# Side-chain replacements in a minibinder against a glyoxalase family protein

The target was a glyoxalase family protein from Lactobacillaceae.

Target sequence: MLIIDCVVKDAIKVYQTYATVFETRLIESSKNLPNLSFNEVIFEIEDMQFHLFDANPQMGWQVPDPNAVQSMWFNIVVNDAHALFERAISAGFEVVVPLMKDEELGIWNSVVKDPFNYSWVIEQNIHEVDFSTRRQILNKRIQKLK

Starting binder: MDEKIEYVIKKLEVLEKMAKAQYESYEEQKEIYGEDIDEDELEEYHMENFLEFAEYLYNKVVKKLNE

All structures and effects described here are computed predictions, and none has been checked by experiment.

## Helix 2 and the target helix around E86

The first mutant combined E35D, D36E and Y56F in the binder, and it ranked better than the start. On helix 2, Y56 had rested against the target's H82, A83 and E86 and hydrogen-bonded to E86. F56 gave up the bond but kept that packing, suggesting that the ring mattered more than the hydroxyl. The two loop replacements only grazed the target's C-terminal tail, although their share of the gain could not be separated. This became the working design.

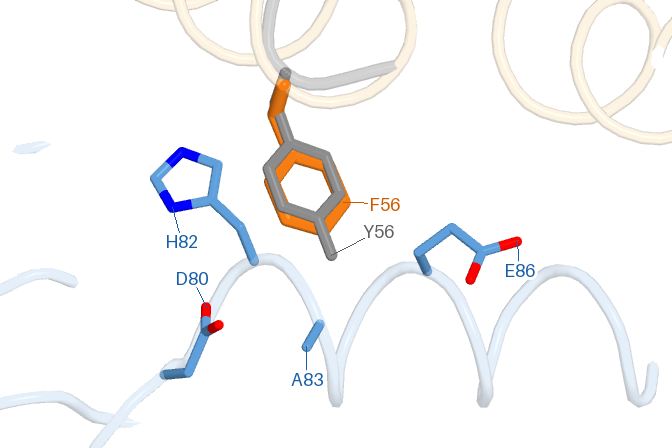
Y56F beside target H82, A83 and E86, with the old side chain gray, the new one orange and target residues blue. The close-ups each come from a single predicted structure, whose polar contacts are dashed; the text counts only contacts that most of the models share.

With F56L and K60T, the predicted effect was negative. Leucine reached only H82 of the three target residues that phenylalanine had covered, and the short threonine lost K60's salt bridge to target E86. Either loss could have contributed, and neither replacement was kept.

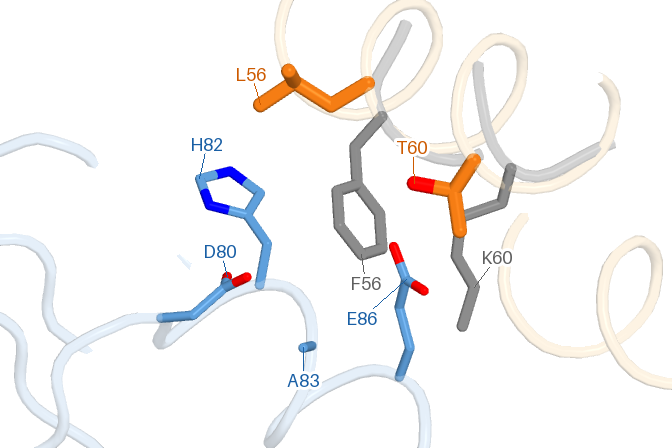
F56L and K60T with target D80, H82, A83 and E86.

## The target's P98 loop and H82

M18Y with D52E's reverse, E52D, was predicted to bind better. On helix 1, Y18 retained methionine's contacts with target F85 and P98, added packing against L99 and hydrogen-bonded to the L99 backbone. On helix 2, the shorter D52 stayed against target W108 and gained a hydrogen bond to H82. Both plausibly helped by adding a polar anchor while preserving packing, and both entered the working design.

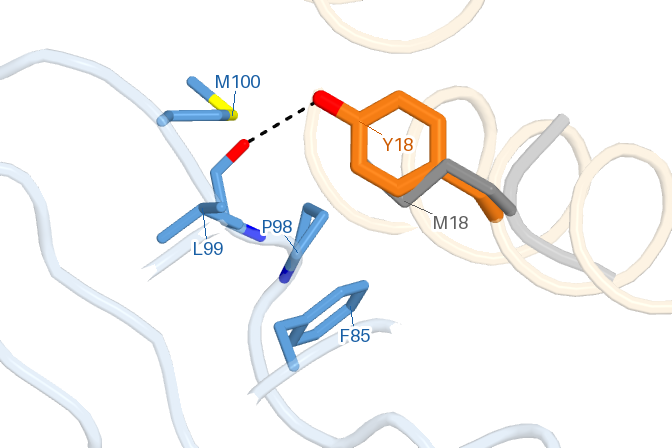
M18Y with target F85, P98, L99 and M100.

## Contacts along the target helix from H82 to S90

K10Q plus K11M left the ranking about the same. On helix 1, Q10 picked up packing and a hydrogen bond with target S90, where lysine had made no lasting contact. M11 still lay against target E86 but could not form K11's salt bridge. The changes may have cancelled, or both may have been minor. The working design kept its lysines.

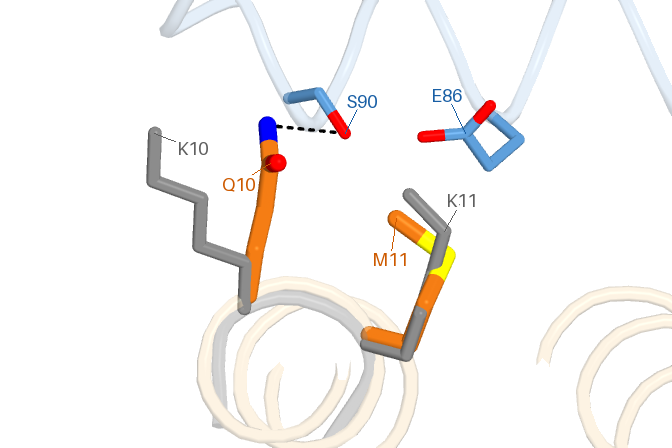
K11M and K10Q with target E86 and S90.

Pairing K10Q with D52E ranked worse. Q10 hardly reached target S90 this time, while E52 kept its contact with W108 but lost the hydrogen bond to H82. Glutamate has the same charge as aspartate, so its extra carbon may have put the carboxylate out of position. The pair was dropped.

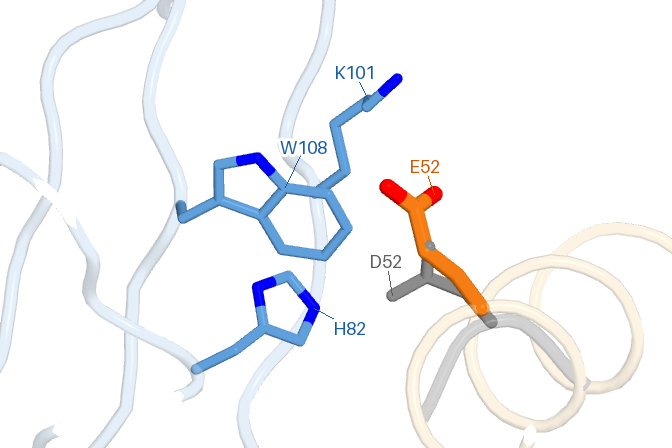
D52E with target H82, K101 and W108.

A mutant carrying K11L and F53L was predicted to bind far worse. L11 touched target E86 without a salt bridge, and L53 on helix 2 still met F85 while adding H82. Binder Q22 came away from target P98 and M100. Since K11M had removed the same salt bridge without an overall penalty, suspicion fell on the missing ring at 53 or the branched shape of L11, though neither was tested alone.

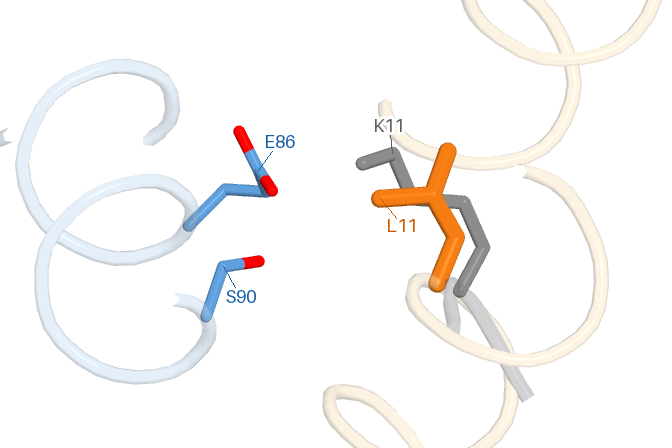
K11L with target E86 and S90.

## The target's M100 strand and nearby helix

Together, Q22L, L51N and D52E were predicted to be harmless, but brought no gain and were not kept. L22 on helix 1 covered target P98 and M100 as glutamine had, and position 51 stayed clear of the interface. E52 again lost the bond to target H82, but here formed a salt bridge with K101, which may have compensated.

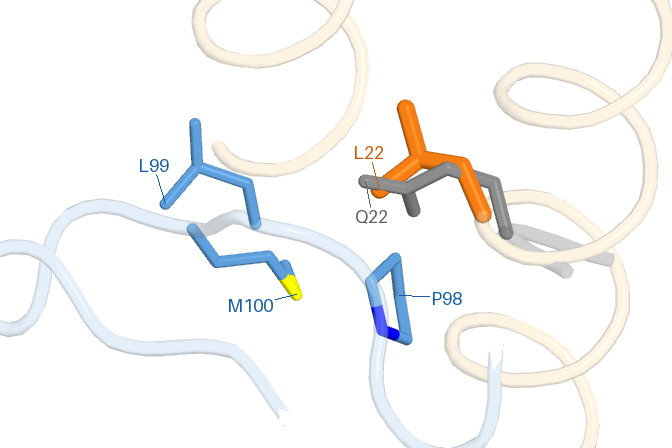
Q22L with target P98, L99 and M100.

The predicted effect of G34T, F56Q and K60R was negative, so the working design stood. In the loop, T34 made a backbone hydrogen bond with target K144 and packed against K146. R60 formed salt bridges with target D80 and E86, where K60 now made only a faint contact with E86. However, Q56 retained only H82, and binder K11 lost its hold on E86. The new polar contacts apparently could not make up for those losses.

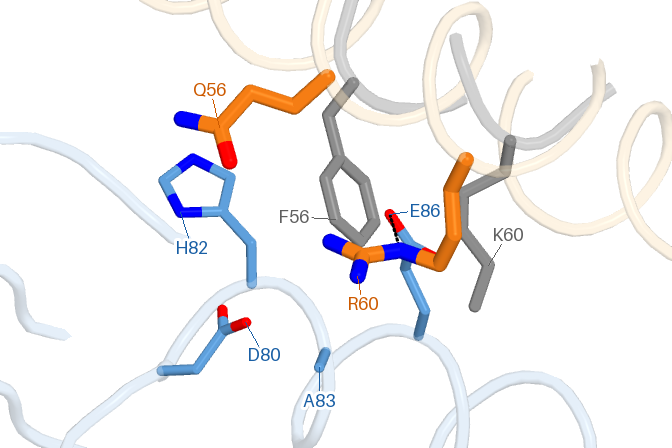
K60R and F56Q with target D80, H82, A83 and E86.

## The edge and centre of the interface

K10Q with Y26F made no appreciable difference to the ranking and was not carried forward. Q10 only brushed target S90, and neither ring at position 26 of helix 1 made sustained contact with the target. With K10Q twice present in neutral mutants, D52E looked the likelier cause of their earlier joint decline.

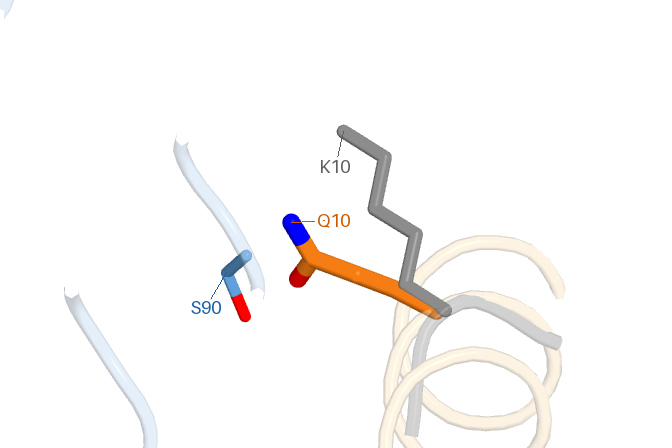
K10Q with target S90.

F53V and F56A together ranked far worse. The two phenylalanines had covered target F85, H82, A83 and E86, a surface that much smaller side chains would probably struggle to fill. The mutant could not be placed reliably on the target, so its individual contacts could not be interpreted.

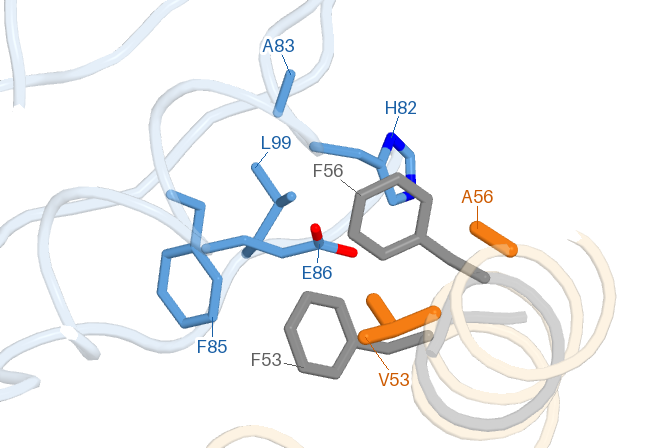
F56A and F53V with target H82, A83, F85, E86 and L99.

V14L and Q22Y, both on helix 1, were predicted to be very harmful. L14 added target E86 to valine's contacts with I89 and S90. Y22 kept P98 and M100 and hydrogen-bonded to the L99 backbone. Meanwhile, binder Y18 lost its packing against P98 and L99, and K11 stopped packing against E86. The larger side chains seemed to gain contacts at their neighbours' expense.

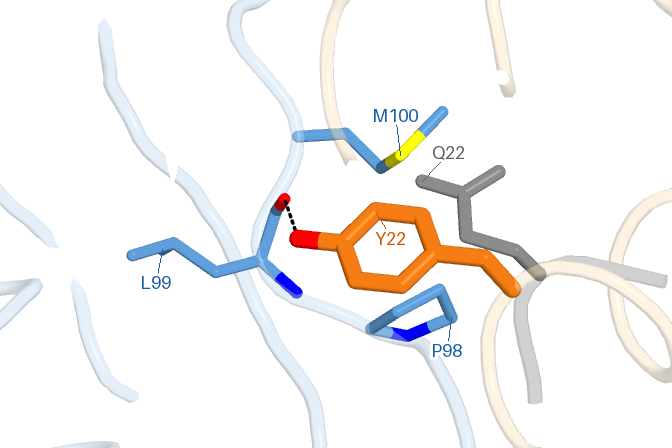
Q22Y with target P98, L99 and M100.

## Helix 2 along the target strands

The mutant with D2L, H46Y and D52E ranked worse. Position 2 remained off the interface, and Y46 lay against target M100 as histidine had. E52 once more lacked the bond to target H82, with no salt bridge to K101 in exchange. Binder I32 and Y33 also lost contacts with the target's tail, but they had done so in the neutral mutant containing E52 too, making position 52 the more likely explanation.

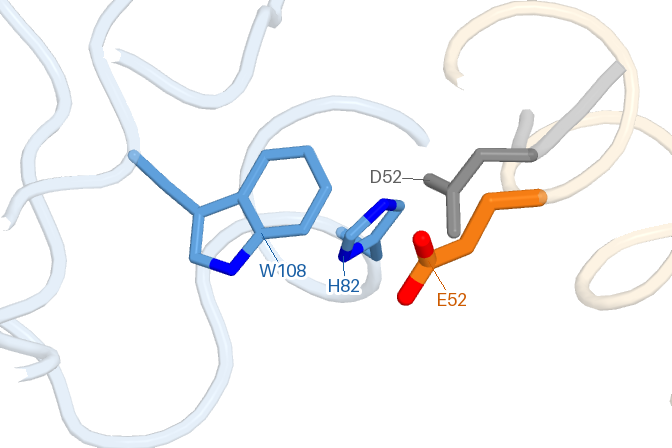
D52E with target H82 and W108.

For Y45K and N49Q, the predicted effect was strongly negative. Y45 had packed against target M100 and K101 and hydrogen-bonded to the K101 backbone. K45 scarcely reached K101 and brought a like charge near it. Q49 preserved asparagine's M100 contact and its bond to the K101 backbone, so the missing tyrosine was the more visible defect, though the glutamine could have contributed.

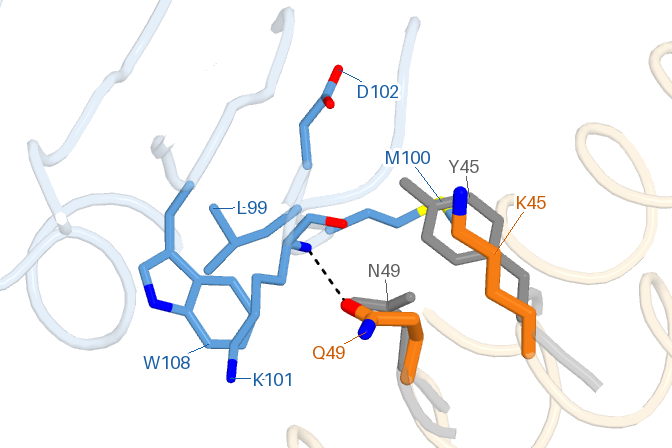
N49Q and Y45K with target L99, M100, K101, D102 and W108.

## Helix 1 against target V95 and P98

A21T with D52E was predicted to bind far worse. The small A21 had fitted against target V95 and P98, whereas the branched, polar threonine touched only V95. E52 again lost the bond to target H82. The drop exceeded those of the other E52 mutants, suggesting that T21 carried a cost of its own.

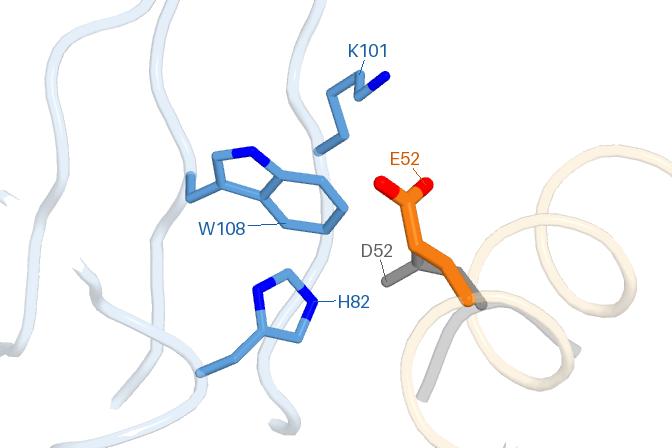
D52E with target H82, K101 and W108.

Combining A21I with F56Y also ranked far worse. I21 touched both target V95 and P98, but binder Y18 lost its packing against P98 and L99, and V14 left S90. Y56 hydrogen-bonded to target E86 and the A83 backbone. Tyrosine had been workable there in the starting binder, so a plausible reading was that the bulky isoleucine disturbed the seating of helix 1.

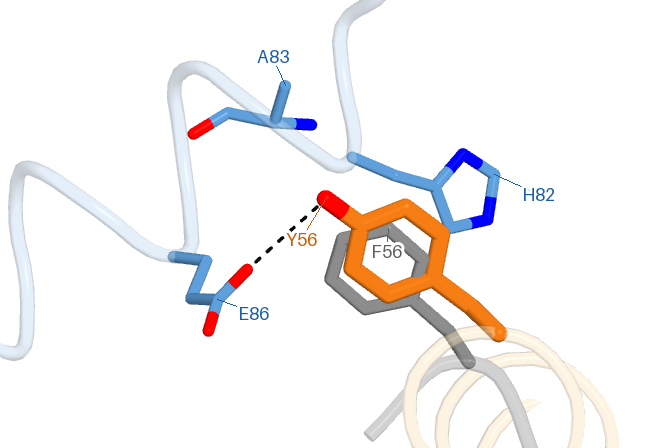
F56Y with target H82, A83 and E86.

## Polar contacts with target E86 and K101

K11M and N49Q together were predicted to be very harmful. The binder shifted on the target, with M11 moving from E86 to I89 and Y18 leaving F85. Q49 lost asparagine's packing against target M100 and its bond to the K101 backbone. K11M had been tolerated earlier, while both mutants containing N49Q fared much worse, which pointed to the extra length at position 49.

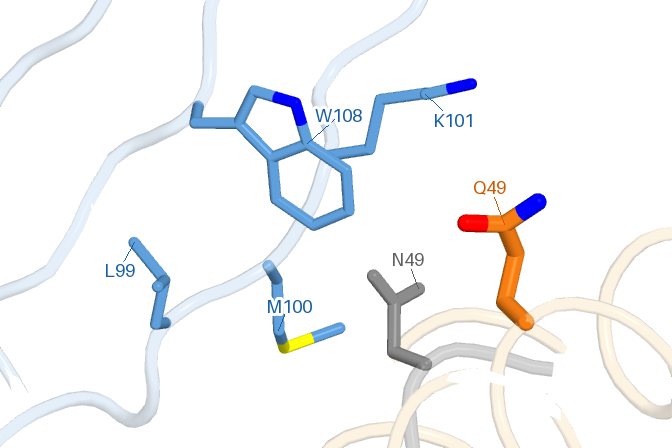
N49Q with target L99, M100, K101 and W108.

## What the target wants from a binder

The best design was the working design carrying M18Y, E35D, D36E, E52D and Y56F. It ranked far better than the start, and its interface was predicted with confidence.

Final binder: MDEKIEYVIKKLEVLEKYAKAQYESYEEQKEIYGDEIDEDELEEYHMENFLDFAEFLYNKVVKKLNE

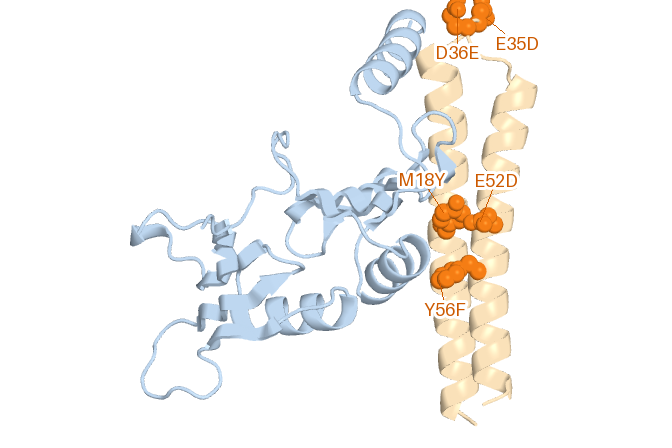
The whole final complex, with the target pale blue, the binder pale orange and the side chains that differ from the start as orange spheres.

Since replacements came in groups, the preferences at single positions are inferences. The predictions favored aromatic side chains at four binder positions: F53 and F56 against the target helix from H82 to E86, Y18 against F85, P98 and L99, and Y45 against M100 and K101. Both tyrosines also hydrogen-bonded to the target backbone. Short polar side chains suited the neighbouring sites, with binder D52 reaching target H82 and N49 reaching the K101 backbone.

On helix 1, the predictions favored a small A21 and a compact V14, while position 22 tolerated glutamine or leucine. Binder K11 paired with target E86, although that salt bridge appeared dispensable in one mutant. The changes to avoid were removing the aromatic rings, lengthening the side chains at 49 and 52, and adding bulk around Y18. New hydrogen bonds and salt bridges did not improve the ranking when established packing was lost with them.